The target was a DNA-binding transcriptional regulator of the AcrR family.

Target sequence: MPVPKGSTIDPARTRATILEAATAVLYERGIDGIGVAELCTRIGVSKETLYRHFGTKEDLVEATLRHRSERITQWLAAAAEAAGDDPRDQLAAVFDALQRWYDDPVFRGCAMLNAAAQHHVEPVRAITARHLGRYLDLLTGIAERAGAPDPPALGRQLLMLVEGATVVAAHHDSAGAGDQARQAALTLLAAAGAREPARAPSTGISSSTGSSTLELPWTNS

Starting minibinder sequence: GPVTREEAEETLDDALDLTGEENYPDAIKEFNKVLEMLEELIDTDPDNADEYQEVYDFVEKSIKKFQ

Modelled complex:
Amino acid sequence: MPVPKGSTIDPARTRATILEAATAVLYERGIDGIGVAELCTRIGVSKETLYRHFGTKEDLVEATLRHRSERITQWLAAAAEAAGDDPRDQLAAVFDALQRWYDDPVFRGCAMLNAAAQHHVEPVRAITARHLGRYLDLLTGIAERAGAPDPPALGRQLLMLVEGATVVAAHHDSAGAGDQARQAALTLLAAAGAREPARAPSTGISSSTGSSTLELPWTNS
Amino acid sequence: GPVTREEAEETLDDALDLTGEENYPDAIKEFNKVLEMLEELIDTDPDNADEYQEVYDFVEKSIKKFQ
Repeated sequence: MPVPKGSTIDPARTRATILEAATAVLYERGIDGIGVAELCTRIGVSKETLYRHFGTKEDLVEATLRHRSERITQWLAAAAEAAGDDPRDQLAAVFDALQRWYDDPVFRGCAMLNAAAQHHVEPVRAITARHLGRYLDLLTGIAERAGAPDPPALGRQLLMLVEGATVVAAHHDSAGAGDQARQAALTLLAAAGAREPARAPSTGISSSTGSSTLELPWTNS
Repeated sequence: GPVTREEAEETLDDALDLTGEENYPDAIKEFNKVLEMLEELIDTDPDNADEYQEVYDFVEKSIKKFQ
């Protein structure tokens, strides 16, 4: 049965609803793992309605990748912010959130990296680069607040730990991948913010109990 | 027999399946059939002509996109 055309629902709101549902399905199944007909059935829209909002399957995939990138990076930024003003606590919170993501039964790795590995085209590469840039901005910001002498360099090192942990979690063992990366990240932060004085102060590493309780960005409350 | 609304909807559905398969040449053939069906429906079912015109415009845009 086709879905009625000319719905009185706000078109922007209808697009947002379709985008939300399609993002979840395409992440779980992979962008090549479900056809448009099955996708439409699962999310409850006609093919005409889908294509009116997104144009092509490629346009839909790009929109879902952008949507997911925005959601997860905003979620990580919120976890850091909720940890308070201490950049060590902020960094720990980011990796604690990543471990919760890795423990989620739906976890399938990084959507953008998964797409980029299979699809070597400019829209996917551009989306992936922007996604990693958002992580880099977050991590560089934490490094700056920590007083690192070269925050962009530390930010790039921390990004390597984030992406390495995500790859290990997706393809080897999700248990503890984020926790191990957290340990490495805090070690790098301590070394880079080194109170290596001309005259030998010690580093004051403070422990924090600021673990995040934020819900995953794709779960409904 | 005369074209029905259901036949136009089924042909459009087939055309959209072909775009999802990236078979654009065959999708365009089906889209052109839909245009002909909608032109007939506008004449034979004028009470719904505005709806048929809206679909017609969507199909024309789709053909232009995939050419």

All structures and binding effects described here were computed rather than measured.

The first trial changed glutamate 54 to aspartate, in the binder's third helix. Glu54 had no contacts to assign, because the starting design could not be placed reliably on the target. With this mutation, the predicted affinity rose, and the variant became the reference, the best design so far on which later mutations were made. Asp54 formed a salt bridge with target Arg52. Since the charge was unchanged, the shorter side chain probably held its carboxylate in a more useful position.

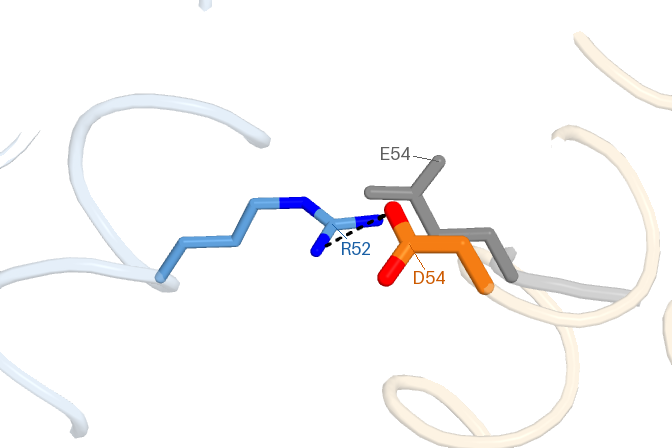
Glutamate 54 to aspartate beside target Arg52, with the old side chain in gray, the new one in orange and the target in blue. Here and below, any dashes link polar atoms that lie close in one sampled model; the text counts only contacts that most of the models share.

The next trial changed aspartate 17 to tyrosine in the binder's first helix, where Asp17 formed a salt bridge with target Lys47. Set against the reference, the variant was predicted to bind far more weakly. It had no dependable docked position, plausibly because a bulky, neutral ring could not replace the carboxylate as a partner for the lysine.

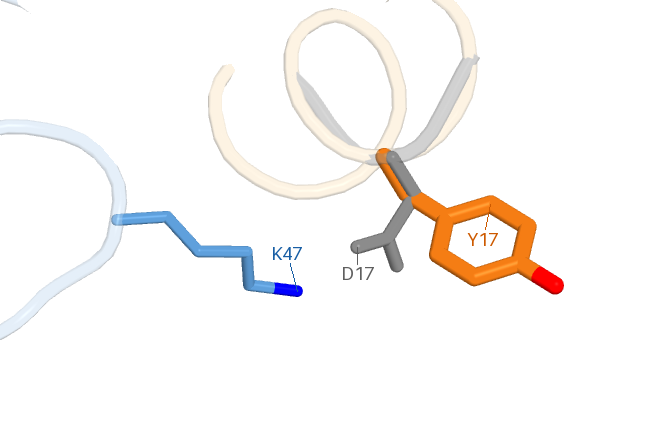
Aspartate 17 to tyrosine near target Lys47, overlaid on the reference pose.

Changing aspartate 17 to serine put a small polar residue in place of the same partner of target Lys47. The serine form was expected to grip the target far less tightly. Its placement was also uncertain, which suggested that the bulk of tyrosine had not been the whole problem and that the salt bridge itself mattered.

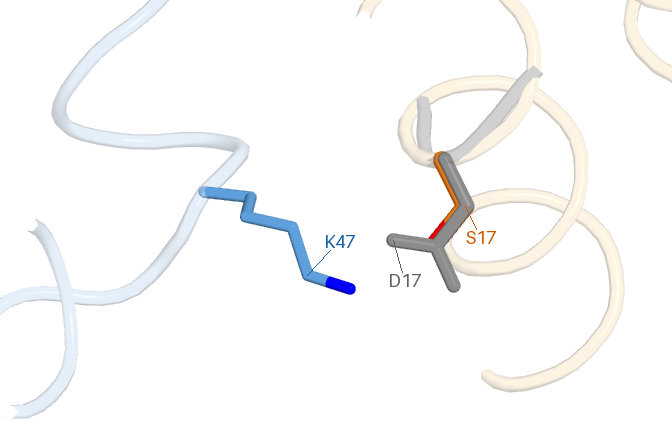
Aspartate 17 to serine near target Lys47, overlaid on the reference pose.

Aspartate 17 to glutamate kept the negative charge facing target Lys47 and lengthened the side chain by one methylene. With this mutation, the computed affinity fell sharply. No clear binding mode emerged, so charge alone was apparently insufficient, and the site probably depended on the particular reach of aspartate. The reference kept Asp17.

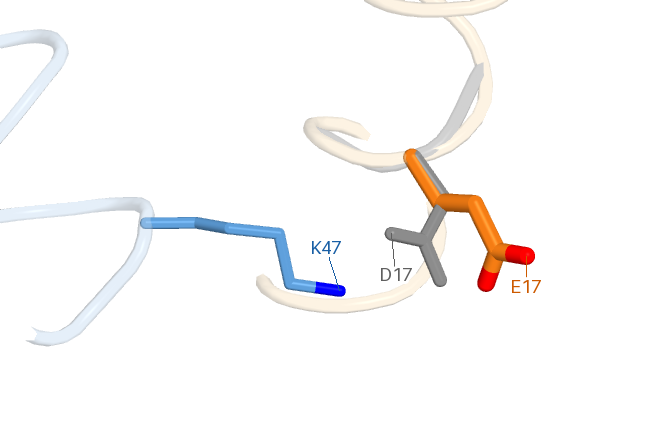
Aspartate 17 to glutamate near target Lys47, overlaid on the reference pose.

One residue earlier in the helix, a trial changed leucine 16 to tryptophan. Leu16 lay against target Lys47, Glu48 and Tyr51, whose methylene groups and aromatic ring can offer a nonpolar surface. Compared with the reference, the variant was predicted to bind much more weakly. It could not be docked with any certainty, and the indole may have been too large for the space that leucine occupied.

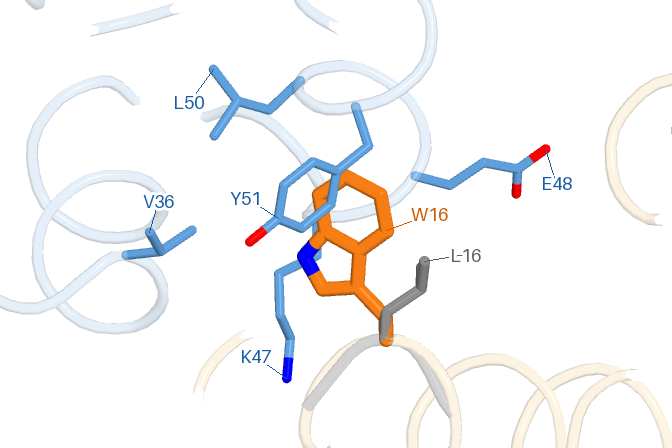
Leucine 16 to tryptophan on the reference pose, with target Val36, Lys47, Glu48, Leu50 and Tyr51.

Back in the third helix, the next mutation was phenylalanine 58 to leucine. The Phe58 ring rested on target Glu48, Tyr51 and Arg52. The leucine form was modelled as gripping less tightly and was set aside. Leu58 still touched Tyr51 and Arg52 and made a backbone hydrogen bond with Tyr51, but the binder shifted. Its Leu12 and Val59 now met target Tyr51 and its Val55 met Arg52, while its Leu16 left Glu48 and its Asp54 lost the bridge to Arg52. The ring seemed to support an arrangement worth more than the new contacts.

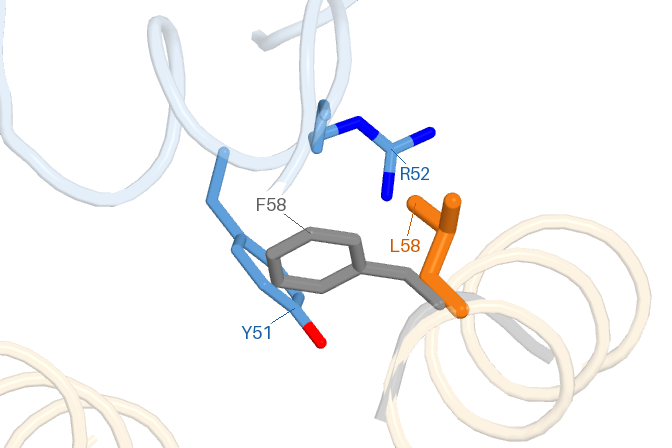
Phenylalanine 58 to leucine with target Tyr51 and Arg52, the earlier binder superimposed on the new pose.

Glycine 20 to glutamate added an acidic side chain near the end of the binder's first helix, where Gly20 only grazed target Tyr51. With this mutation, the predicted affinity dropped steeply. The complex was too uncertain to yield contacts, though one possible cost was placing a charge where it lost water without finding a good partner.

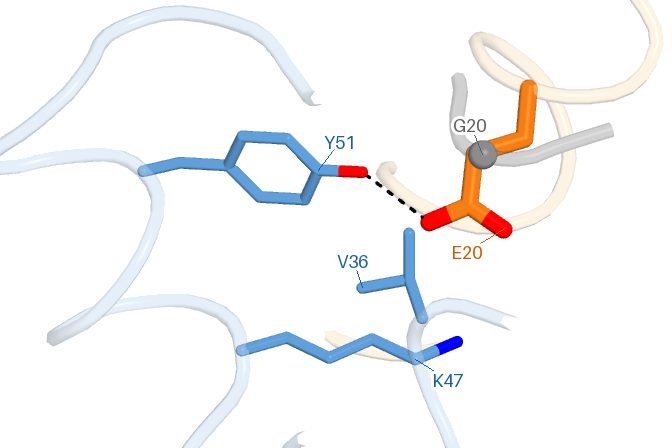
Glycine 20 to glutamate with target Val36, Lys47 and Tyr51.

The following trial changed threonine 19 to leucine, at a neighboring binder position that had no consistent contact with the target. Against the reference, this variant was predicted to bind more tightly, and it was carried forward. Leu19 packed against target Tyr51, and elsewhere binder Lys65 gained a salt bridge to target Asp59. The longer, nonpolar side chain probably covered a part of the tyrosine ring that threonine could not reach.

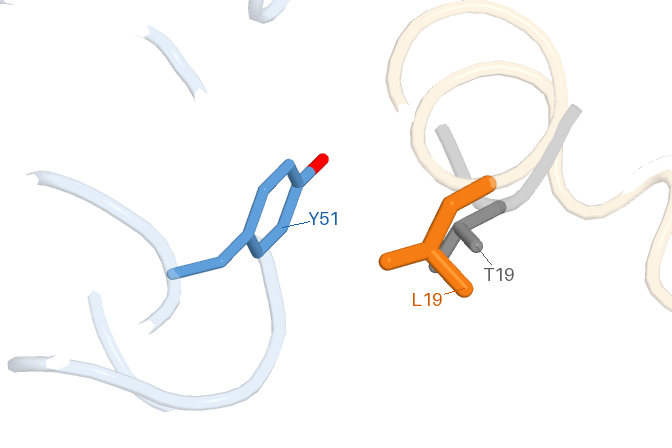
Threonine 19 to leucine beside target Tyr51.

With Asp54 and Leu19 in place, phenylalanine 58 to histidine exchanged the ring lying on target Glu48, Tyr51 and Arg52 for a smaller, more polar one. The histidine form was expected to hold the target far less tightly. It had no reliable pose. Aromatic character alone appeared insufficient here, with the size and hydrophobicity of the phenyl ring the likelier requirements.

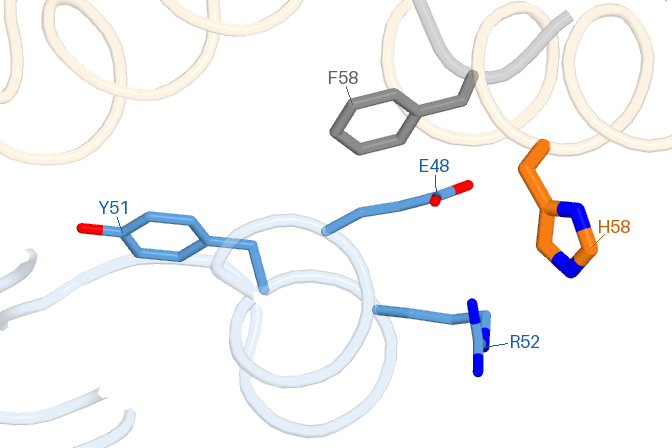
Phenylalanine 58 to histidine with target Glu48, Tyr51 and Arg52.

Aspartate 17 to glutamate was then tried on the reference containing Leu19, again lengthening the acid paired with target Lys47. The computed affinity fell a long way. As before, the binder could not be placed with confidence, so the added packing at position 19 had evidently not made the longer acid acceptable.

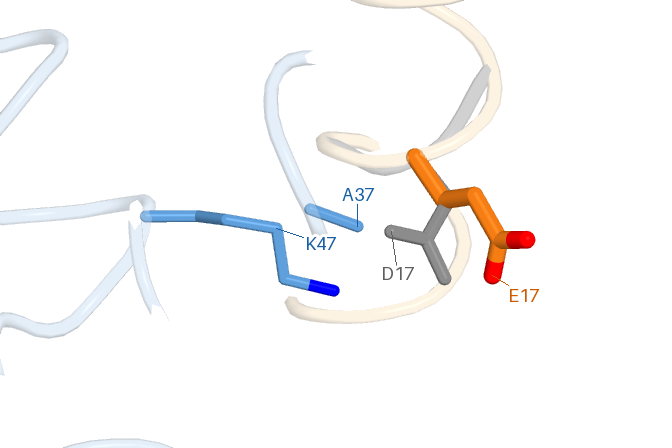
Aspartate 17 to glutamate on the reference pose, with target Ala37 and Lys47.

Leucine 16 to phenylalanine introduced an aromatic ring where the binder's leucine met target Lys47, Glu48 and Tyr51. Variant and reference were predicted to bind about equally well, and Leu16 stayed. Phe16 touched the same target residues. The site seemed able to accommodate a phenyl ring, unlike the larger indole, but to get no more from it than from leucine.

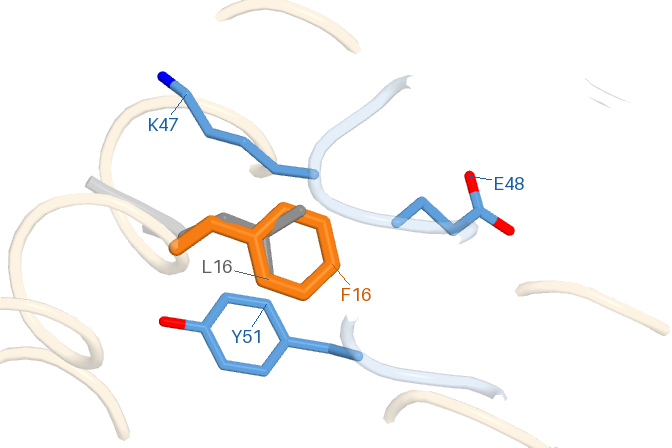
Leucine 16 to phenylalanine with target Lys47, Glu48 and Tyr51.

A turn earlier on the first helix, the next trial changed leucine 12 to lysine. Leu12 made only glancing contact with target Glu48. The lysine form was predicted to grip more tightly and became the reference. Lys12 formed a salt bridge with Glu48, and binder Asp54 added a backbone hydrogen bond with target Arg52. The gain most likely came from replacing a marginal nonpolar contact with a complementary charge pair.

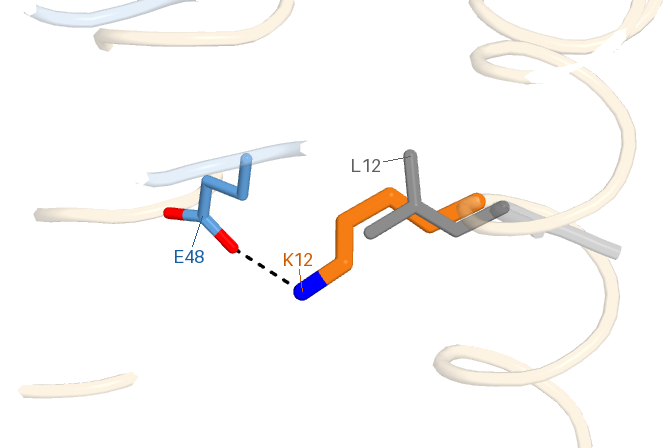
Leucine 12 to lysine beside target Glu48.

Glycine 20 to lysine placed a long, basic side chain where the binder now brushed target Val36 and Tyr51. With this mutation, the modelled affinity fell sharply. There was no trustworthy complex to inspect. Since glutamate had fared similarly, the sign of the charge was unlikely to be the issue, and the surroundings might simply have disfavored a strongly polar group.

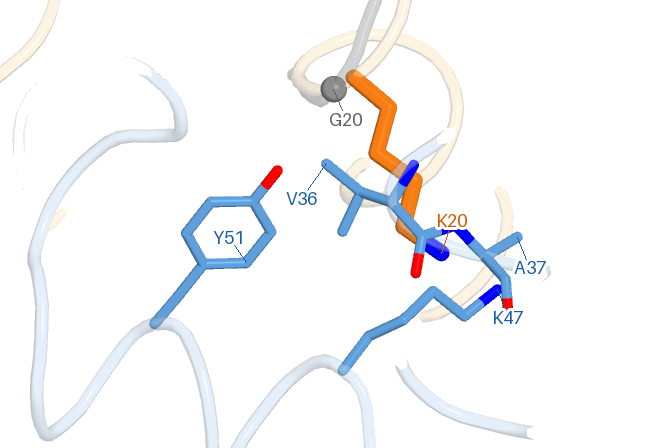
Glycine 20 to lysine on the reference pose, with target Val36, Ala37, Lys47 and Tyr51.

Leucine 16 to isoleucine moved the branch point of the side chain lying against target Lys47, Glu48 and Tyr51. Relative to the reference, the variant was predicted to bind more weakly. Ile16 kept those partners, but the contacts around it changed. Binder Asp13 lost a salt bridge to target Lys47 and approached the like-charged Glu48. Binder Asp54 lost its backbone hydrogen bond with target Arg52, although it also moved clear of Glu48, and binder Lys65 came against target Thr56. Branching next to the backbone may have altered the seating of the helix enough to disturb nearby polar contacts.

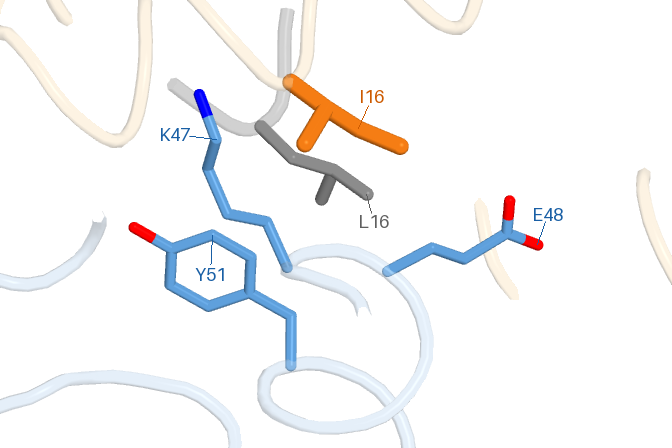
Leucine 16 to isoleucine with target Lys47, Glu48 and Tyr51.

Glycine 20 to tryptophan placed a large aromatic side chain at the binder position that lightly touched target Val36 and Tyr51. The tryptophan form was predicted to grip more tightly and became the reference. Trp20 packed against target Gly35, Val36, Leu39, Lys57 and Leu60, donated a hydrogen bond to the backbone of Ile34, and made a backbone hydrogen bond with Tyr51. Salt bridges from binder Asp13 to target Lys47 and from binder Lys65 to target Asp59 were lost. Filling this largely nonpolar pocket apparently outweighed those losses, and its character offered an explanation for the poor showing of glutamate and lysine.

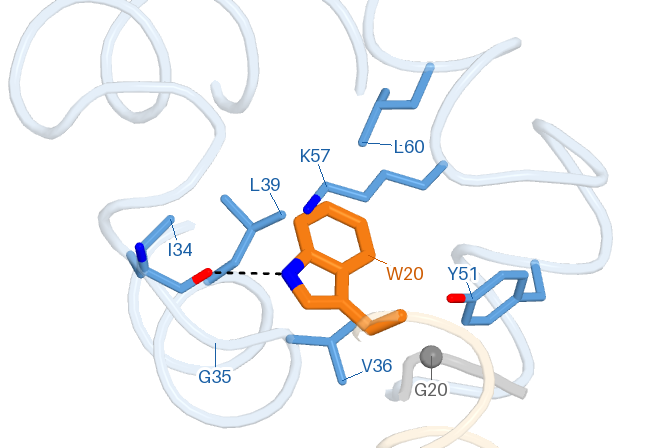
Glycine 20 to tryptophan with target Ile34, Gly35, Val36, Leu39, Tyr51, Lys57 and Leu60.

Phenylalanine 58 to methionine substituted a flexible, nonpolar chain for the binder's ring on target Glu48, Tyr51 and Arg52. With this mutation, the predicted affinity fell. Met58 only skimmed Glu48, and binder Asp54 lost both its salt bridge and its backbone hydrogen bond with target Arg52, while escaping the nearby charge of Glu48. Binder Asp13 regained its bridge to target Lys47, and binder Leu16 gained a backbone hydrogen bond with target Tyr51. As with leucine, removing the ring seemed to cost both local packing and the neighboring Asp54 salt bridge.

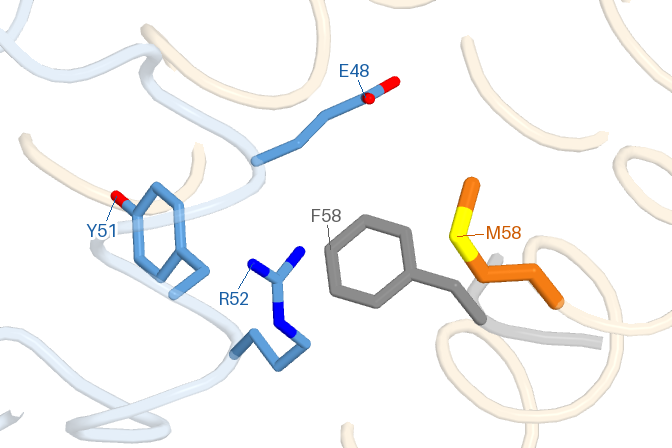
Phenylalanine 58 to methionine with target Glu48, Tyr51 and Arg52.

Tryptophan 20 to glutamine put an amide in place of the indole that sat among target Gly35, Val36, Leu39, Lys57 and Leu60 and bonded to the Ile34 backbone. Set against the reference, the variant was predicted to bind far more weakly. It had no well-defined position on the target. Glutamine can also donate a hydrogen bond, but it lacks the broad nonpolar face, and like glutamate and lysine it probably brought too much polarity to this pocket.

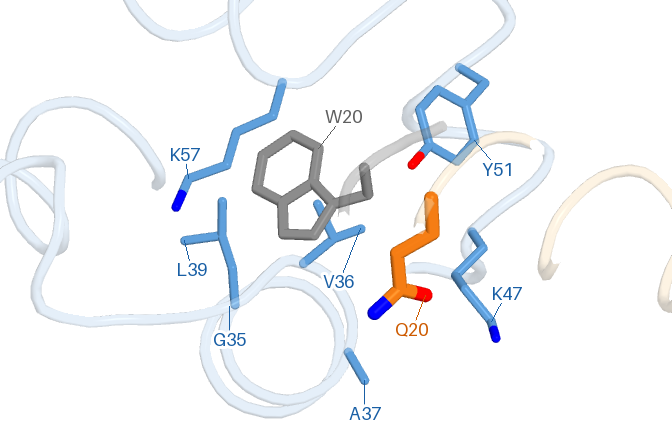
Tryptophan 20 to glutamine with target Gly35, Val36, Ala37, Leu39, Lys47, Tyr51 and Lys57.

The best design of the series therefore combined glutamate 54 to aspartate, threonine 19 to leucine, leucine 12 to lysine and glycine 20 to tryptophan. It was predicted to bind far better than the start, and its interface was modelled with confidence.

Final minibinder sequence: GPVTREEAEETKDDALDLLWEENYPDAIKEFNKVLEMLEELIDTDPDNADEYQDVYDFVEKSIKKFQ

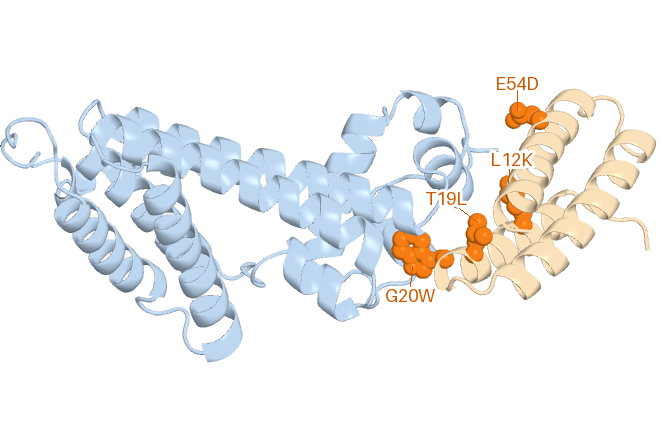
The whole final complex, with the target in pale blue, the binder in pale orange and the side chains that differ from the start as orange spheres.

Taken together, the predictions favored a binder that surrounded target Tyr51 with nonpolar side chains from its first and third helices. That meant leucine at binder position 19, leucine or phenylalanine at 16, and phenylalanine at 58, with tryptophan at 20 reaching into the adjacent pocket and bonding to the backbone of target Ile34. Around this core they favored complementary charges, pairing binder Lys12 with target Glu48, binder Asp17 with target Lys47 and binder Asp54 with target Arg52. Binder Phe66 also rested on target Thr56, but its contribution was never tested. Like charges remained close between binder Glu22 and target Glu58, and between binder Asp54 and target Glu48, at a cost that no trial isolated.

The predictions disfavored long polar or charged side chains at binder position 20, tryptophan or isoleucine at 16, leucine, methionine or histidine at 58, and tyrosine or serine at 17. They also asked for the right reach as well as the right charge, preferring aspartate to glutamate at both 17 and 54.